Student: What is the target?

Tutor: An archaeal (2Fe-2S)-binding protein, possibly just one domain of it. The site is mostly loops, with exposed hydrophobic side chains and nearby acidic ones.

Student: Here is the target sequence: MSDPDTYTLEFVEEGRTIDCAADEYVLDAALEADVEIPYSCLMGICTICSARVEGDIDQSEGAALTEPEIQRGYALTCIGYPRSDLRILTSEGP

And the starting 92-residue minibinder: GPSYGLSKLEHLLKMRDIYEKVKREGLENDIEKAYELIARDLTKFVKENDPDIKGKVEEIIDRVYKEMKKKGNLDVDLLMLRVNEETAKLLN

The predicted pose of the binder on its target:
Amino acid sequence: MSDPDTYTLEFVEEGRTIDCAADEYVLDAALEADVEIPYSCLMGICTICSARVEGDIDQSEGAALTEPEIQRGYALTCIGYPRSDLRILTSEGP
Amino acid sequence: GPSYGLSKLEHLLKMRDIYEKVKREGLENDIEKAYELIARDLTKFVKENDPDIKGKVEEIIDRVYKEMKKKGNLDVDLLMLRVNEETAKLLN
Repeated sequence: MSDPDTYTLEFVEEGRTIDCAADEYVLDAALEADVEIPYSCLMGICTICSARVEGDIDQSEGAALTEPEIQRGYALTCIGYPRSDLRILTSEGP
Repeated sequence: GPSYGLSKLEHLLKMRDIYEKVKREGLENDIEKAYELIARDLTKFVKENDPDIKGKVEEIIDRVYKEMKKKGNLDVDLLMLRVNEETAKLLN
């Protein structure tokens, strides 16, 4: 069994940088590291956990963002997996 | 008010687990079976972790489902969101 890739998540406004495995949700990694991110449903069906994200994030499990919002760089951190190092702006929602 | 045994985060994480199970079992378009799974799994979890709110949780699940059924609303995501929102209010 191979270990999943691990990426660096930079929470720009919080001044924090943490590790997150490719098979771990961004929000879960943030909570484990005591980085404060808004959340409500944790299910990808509301937008409270959204943030602007630079980098490659797999949010295919989510349903709450429109395609234009995704193209503008918004992501649902509660069900998003990193696929590259990410820069995350938690105060920016769609 | 606050719960003695179950935190809001623990509850929300369980709701996420239940929603993932709904999707895994292909129930996202079958509100009756989704309702049955939610009622069974959430009630069991609450009984094991915070039995004092079990009756309120059961009432919320049943009421939300019946209200949606009466209106002909079959949206499983809405069922999950409403149950999640109302049960979270029972916790700190």

Tutor: All structures and binding effects here are computed, not measured. Each mutant is built on, and compared with, the incumbent, the best design so far.

Student: What about L12I+L13S+R16Y? In the binder's first helix, Leu12 touches target Tyr39 and Leu42, and Leu13 touches target Leu42. Our Arg16 lies against target Tyr25 and Leu42 and salt-bridges Asp28.

Tutor: It is predicted to be severely damaging. No reliable pose emerges; losing the salt bridge and hydrophobic cover may both contribute.

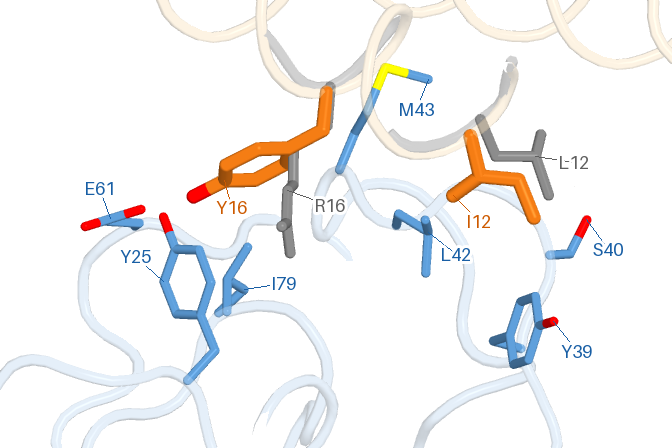
R16Y and L12I overlaid on the earlier pose near target Tyr25, Tyr39 and Leu42, with old side chains gray, new ones orange and target residues blue. These views use one predicted model apiece and draw its polar contacts as dashes; a bond that most other predictions lack is treated as absent in the text.

Student: And L12P+Y19I? Besides Leu12, this replaces our first-helix Tyr19, which rests on target Met43 and Ile45.

Tutor: Binding is predicted to weaken greatly, with no dependable placement. Proline may disrupt the helix.

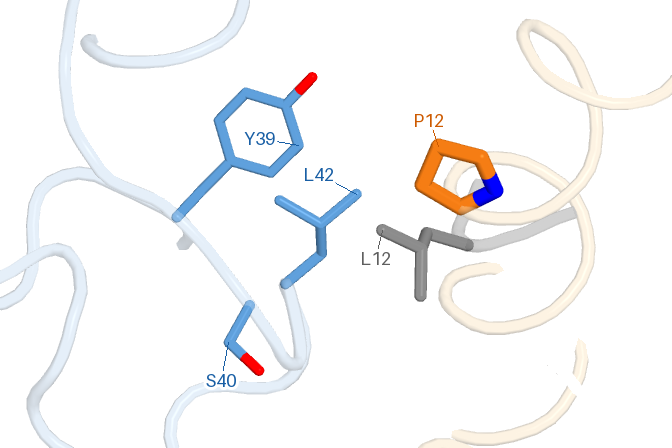
L12P overlaid on the earlier pose, near target Tyr39 and Leu42.

Student: L12F+M15F+Y19D changes both again, plus our Met15, which grazes target Met43.

Tutor: This is expected to hurt badly. The pose is uncertain, but aspartate seems ill-suited to the greasy patch Tyr19 covered.

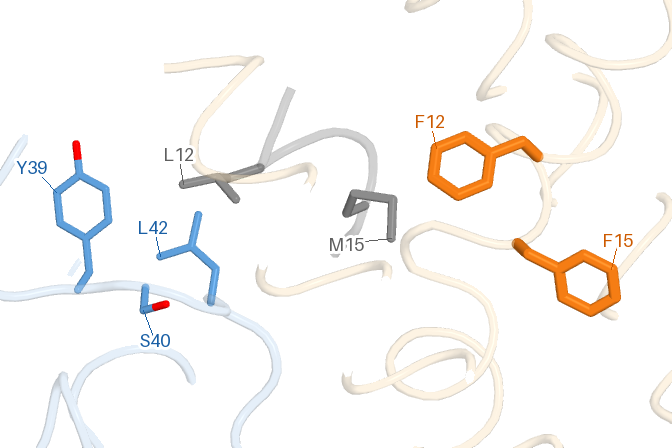
L12F and M15F overlaid on the earlier pose, near target Tyr39 and Leu42.

Student: What of L13D+R16M, replacing two residues that touch target Leu42?

Tutor: It is far less likely to bind, by the model, and finds no convincing pose. Swapping a positive charge for a negative one near target Asp28 is plausibly unfavorable.

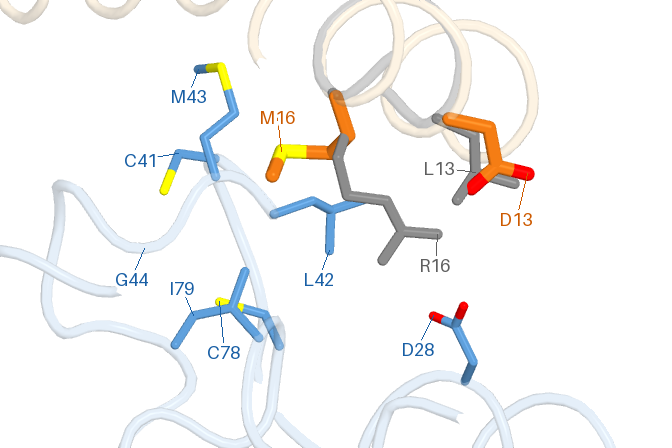
R16M and L13D overlaid on the earlier pose, near target Asp28 and Leu42.

Student: L9I+R16K+K23M? Flanking Arg16 along that helix, our Leu9 touches target Tyr39 and our Lys23 brushes target Glu61.

Tutor: Much weaker binding is predicted, with no trustworthy pose. Keeping a positive charge at 16 is insufficient in this combination.

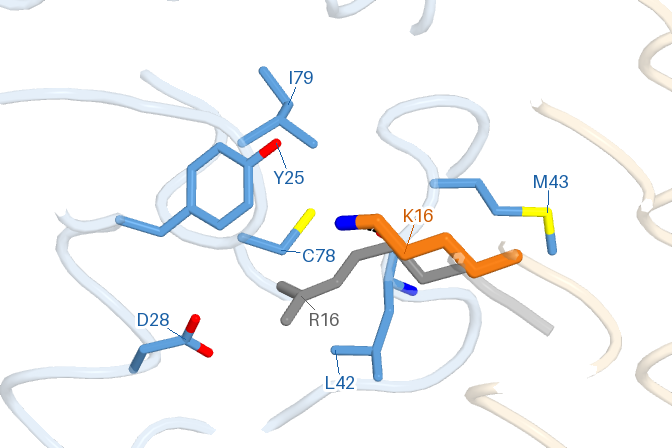
R16K near target Tyr25, Asp28 and Leu42.

Student: L9Y+N84D pairs Leu9 with our fourth-helix Asn84, which meets target Met43.

Tutor: It is predicted to bind more weakly. Our Tyr9 reaches target Leu31, Tyr39 and Leu42, and our Asp84 still meets Met43, but binder Leu81 loses target Cys41. Charge beside methionine may be costly.

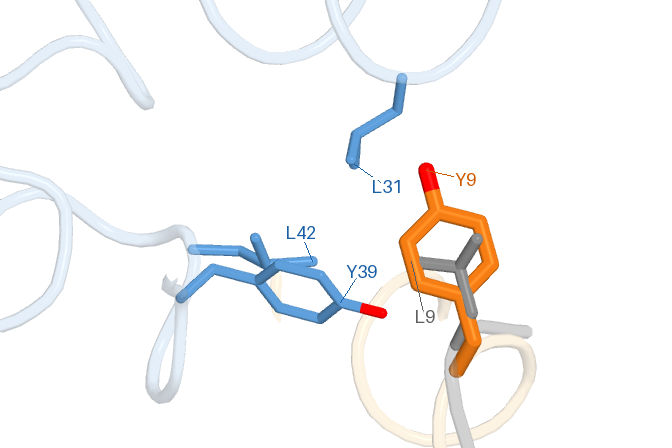
L9Y near target Leu31, Tyr39 and Leu42.

Student: And D77I+L81I+N84M, all in the fourth helix? Our Asp77 touches target Ile45, Leu81 touches target Cys41 and Ile45, and Asn84 touches target Met43.

Tutor: The combination is predicted to be highly damaging. Without a credible pose, the cause is unclear.

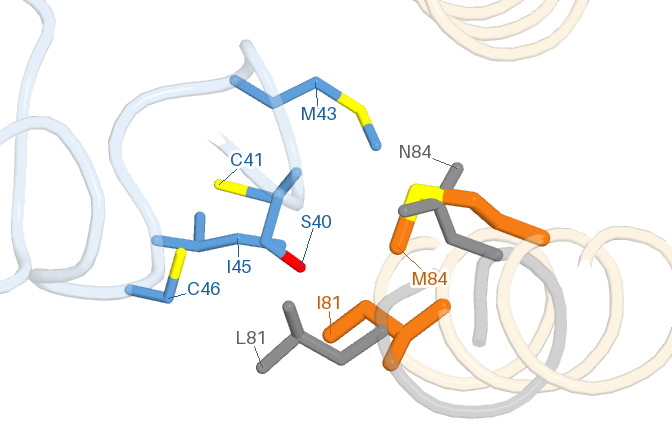
L81I and N84M near target Cys41, Met43 and Ile45.

Student: E20K+D77N changes Asp77 along with our first-helix Glu20, which sits near target Glu61.

Tutor: This is predicted to strengthen binding and becomes the incumbent. Our Lys20 hydrogen-bonds to target Tyr25, while our Asn77 keeps the Ile45 contact. Relieving repulsion between acids is a likely reason, though neither substitution is isolated.

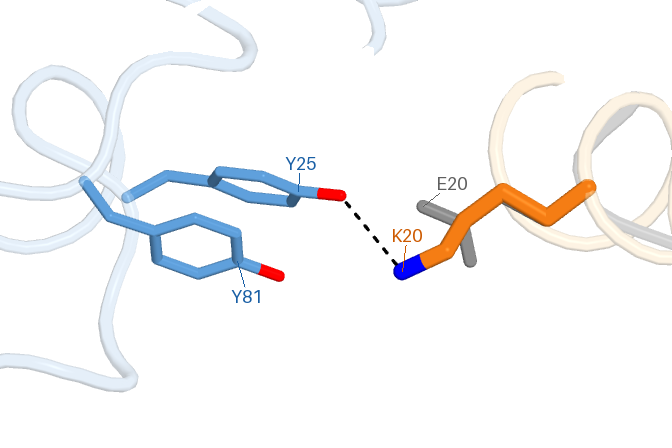
E20K near target Tyr25 and Tyr81.

Student: What about L12M+K23R, where Leu12 meets target Tyr39 and Leu42, and Lys23 skims target Glu61?

Tutor: It is expected to hurt. Our Met12 adds target Ser40, and our Arg23 hydrogen-bonds to target Glu61's backbone, so the contacts don't explain the decline.

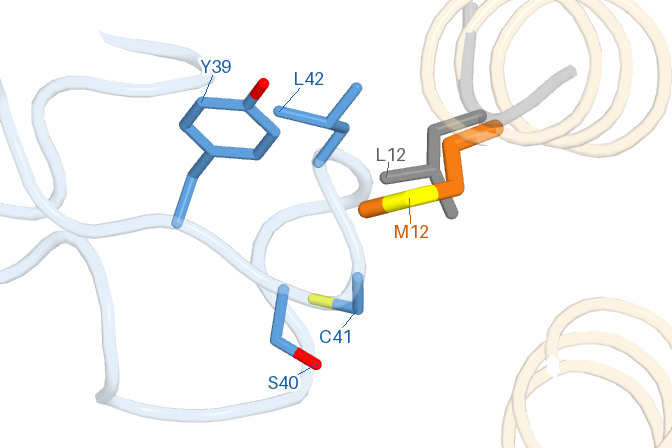
L12M near target Tyr39, Ser40 and Leu42.

Student: L12G+M80F changes that same leucine and our fourth-helix Met80, which lies on target Met43.

Tutor: The pair is predicted to be advantageous and is carried forward. Our Gly12 only grazes target Leu42, our Phe80 lies on Met43, and our Arg16 gains a hydrogen bond to Leu42's backbone. Glycine may let the loop settle closer, or the aromatic ring may suit methionine better.

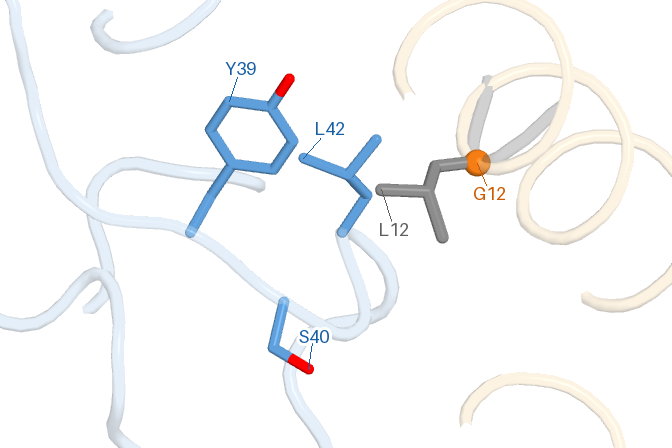
L12G near target Tyr39, Ser40 and Leu42.

Student: E28M+K71E+N84S? Our loop Glu28 and third-helix Lys71 have no lasting target contact; Asn84 meets target Met43.

Tutor: It is more likely to bind, by the model, and takes over as incumbent. Our Met28 and Glu71 also lack steady contacts. Our Ser84 scarcely reaches target Met43, while our Met15 now packs against it. A smaller residue may make room, but the credit cannot be assigned.

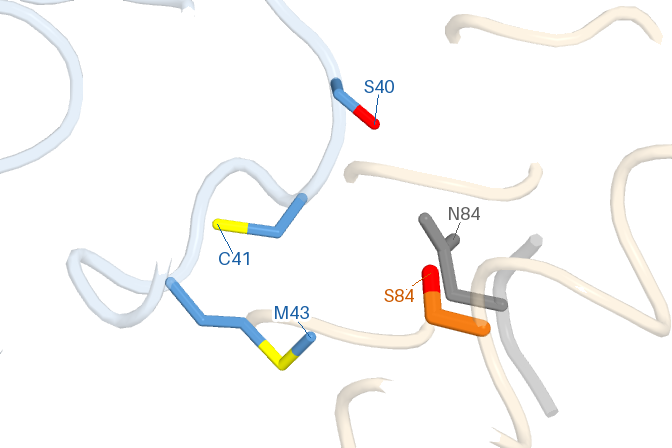
N84S near target Cys41 and Met43.

Student: And L13H+R16L? Our Leu13 touches target Leu42; our Arg16 keeps its original contacts and now bonds to the backbones of target Leu42 and Cys78.

Tutor: Binding is predicted to weaken sharply. Our His13 hydrogen-bonds to target Asp28, and our Leu16 touches target Tyr25, Met43 and Ile79. These apparently cannot replace arginine's salt bridge and backbone bonds.

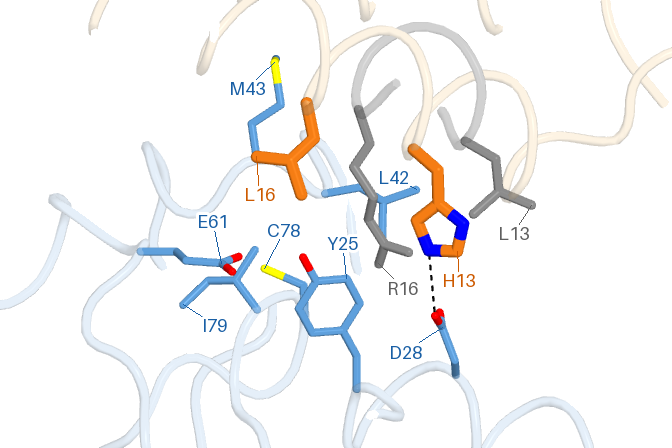
R16L and L13H near target Tyr25, Asp28 and Met43.

Student: L9W+G12Y+R16Y? Besides Arg16, it replaces our Leu9, now against target Leu31 and Tyr39, and Gly12, just brushing target Cys41 and Leu42.

Tutor: It is expected to hurt greatly. No reliable pose appears; the rings may crowd the interface, and the salt bridge is forfeited.

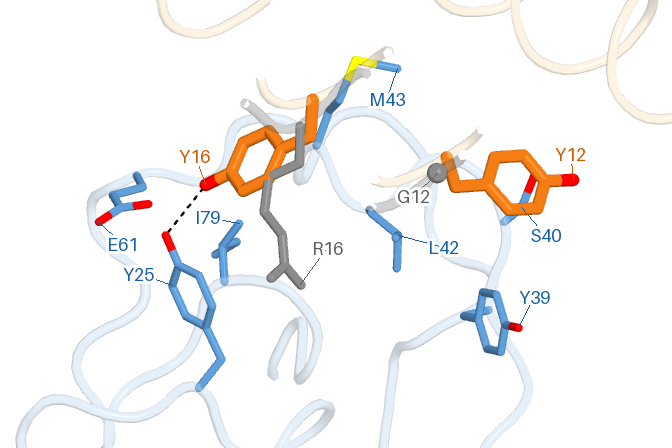
R16Y and G12Y near target Tyr25, Tyr39 and Leu42.

Student: What about K20R+L81I? Our Lys20 bonds to target Tyr25, and Leu81 rests on target Ile45.

Tutor: This is predicted to bind far more weakly. Both contacts persist, but our Arg16 loses its bond to target Leu42's backbone. Small shape changes may shift the fit.

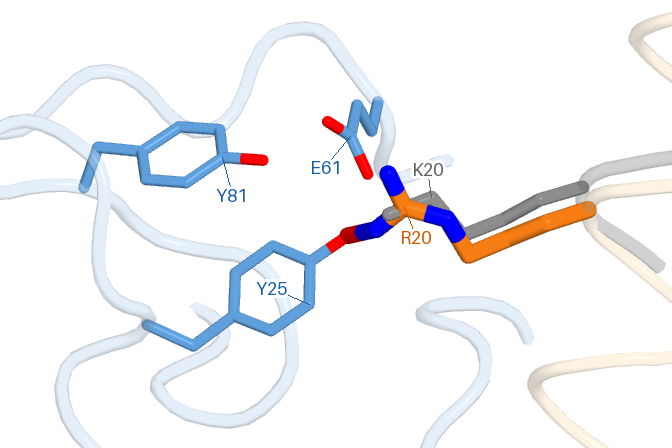
K20R near target Tyr25 and Glu61.

Student: L9V+R16V replaces our contacts with target Leu31 and Tyr39, and the arginine paired with target Asp28.

Tutor: It is much less likely to bind, by the model, with no dependable pose. Valine is presumably too short and cannot supply arginine's polar bonds.

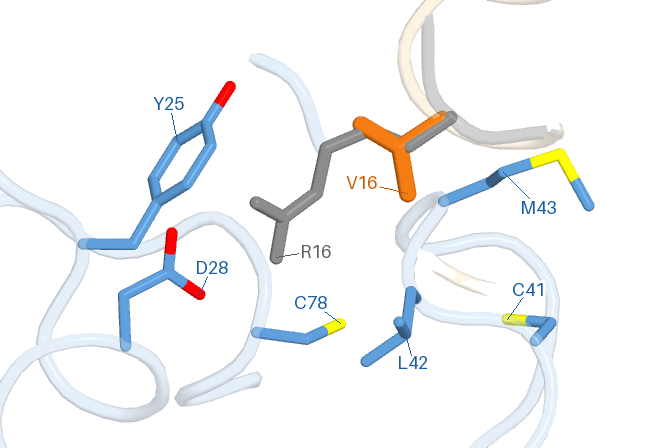
R16V overlaid on the earlier pose, near target Asp28, Leu42 and Cys78.

Student: And L9M+M15F+K20I? Our Leu9 meets target Leu31 and Tyr39, Met15 meets target Met43, and Lys20 bonds to target Tyr25.

Tutor: Heavy damage to binding is predicted. Our Met9 and Phe15 keep those partners, and our Lys8 gains a bond to target Tyr39's backbone, but our Ile20 has no steady contact. Losing the Tyr25 bond may matter.

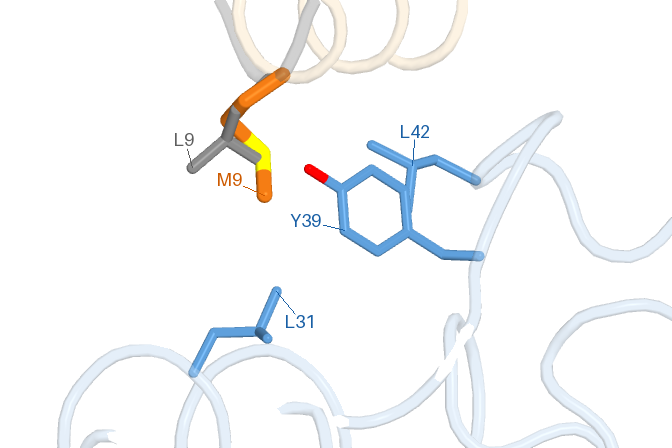
L9M near target Leu31, Tyr39 and Leu42.

Student: Y19F+L74K? Our Tyr19 covers target Met43 and Ile45; our loop Leu74 has no consistent target contact.

Tutor: It is predicted to be tolerated, with little change, so the incumbent stays. Our Phe19 covers the same residues and Lys74 makes no steady contact, suggesting the ring matters more than its hydroxyl.

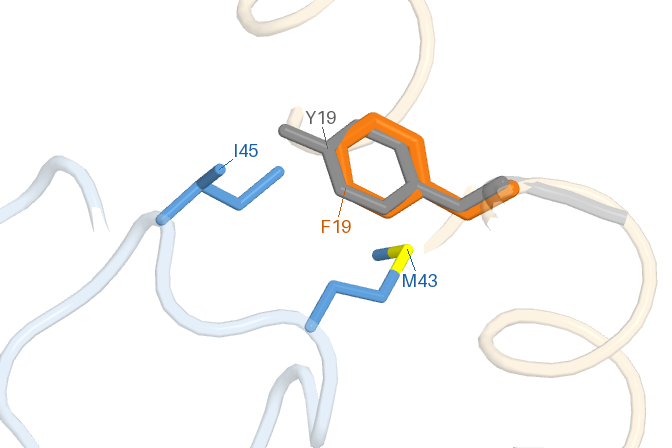
Y19F near target Met43 and Ile45.

Student: What of G12W+L81W? Our Gly12 skims target Cys41 and Leu42, and Leu81 touches target Ile45.

Tutor: It is predicted to weaken binding severely. Our Trp12 spreads across target Ser40 through Met43, and Trp81 moves to target Cys41. Our Arg16 touches target Met43 but loses the Leu42 backbone bond, and our Met15 loses Met43. The bulk probably displaces better interactions.

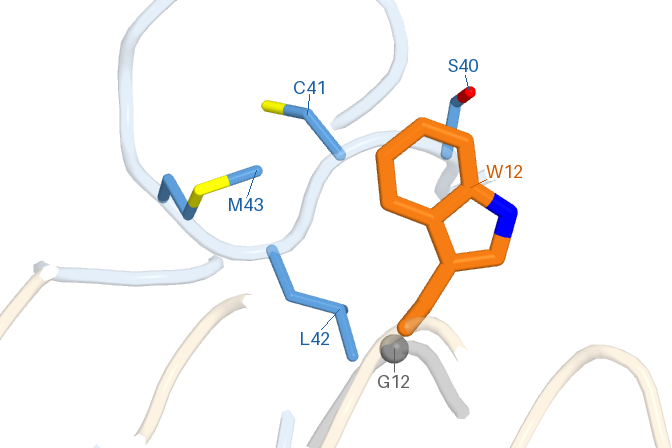
G12W near target Ser40, Cys41, Leu42 and Met43.

Student: Which design is best overall?

Tutor: The one carrying L12G+E20K+E28M+K71E+D77N+M80F+N84S. It is predicted to bind far more tightly than the start, with a confidently modelled interface.

Its sequence is: GPSYGLSKLEHGLKMRDIYKKVKREGLMNDIEKAYELIARDLTKFVKENDPDIKGKVEEIIDRVYKEMKKEGNLDVNLLFLRVSEETAKLLN

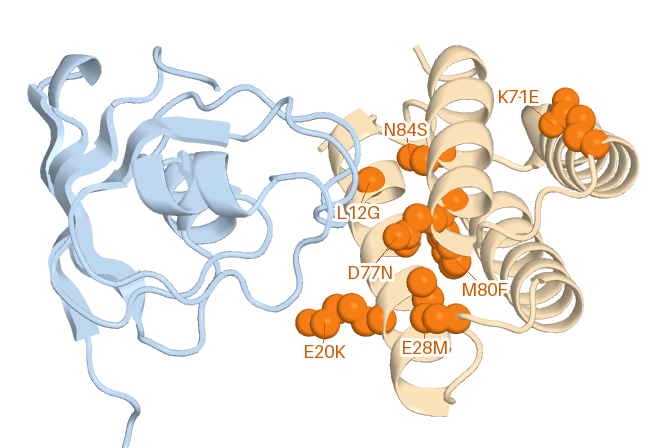
The final complex, with the target pale blue, the binder pale orange and side chains differing from the start as orange spheres.

Student: So what does this target want from a binder?

Tutor: The predictions favor arginine at binder position 16, pairing with target Asp28 and bonding to the backbones of target Leu42 and Cys78. Every mutant replacing it fares far worse, though each carries other substitutions.

Around it, they favor hydrophobic cover: our Leu9 on target Leu31 and Tyr39, Leu13 on target Leu42, Met15 and Phe80 on target Met43, Leu81 on target Ile45, and an aromatic ring at 19 across target Met43 and Ile45. The favored polar residues are our Lys20 bonding to target Tyr25, Lys23 bonding to target Glu61's backbone, and neutral Asn77 beside target Ile45.

They also favor small side chains at binder positions 12 and 84. Avoid bulk at 12, reshaping Leu81, and acids facing the target's acidic or greasy patches. Since substitutions come in groups, these preferences remain inferences.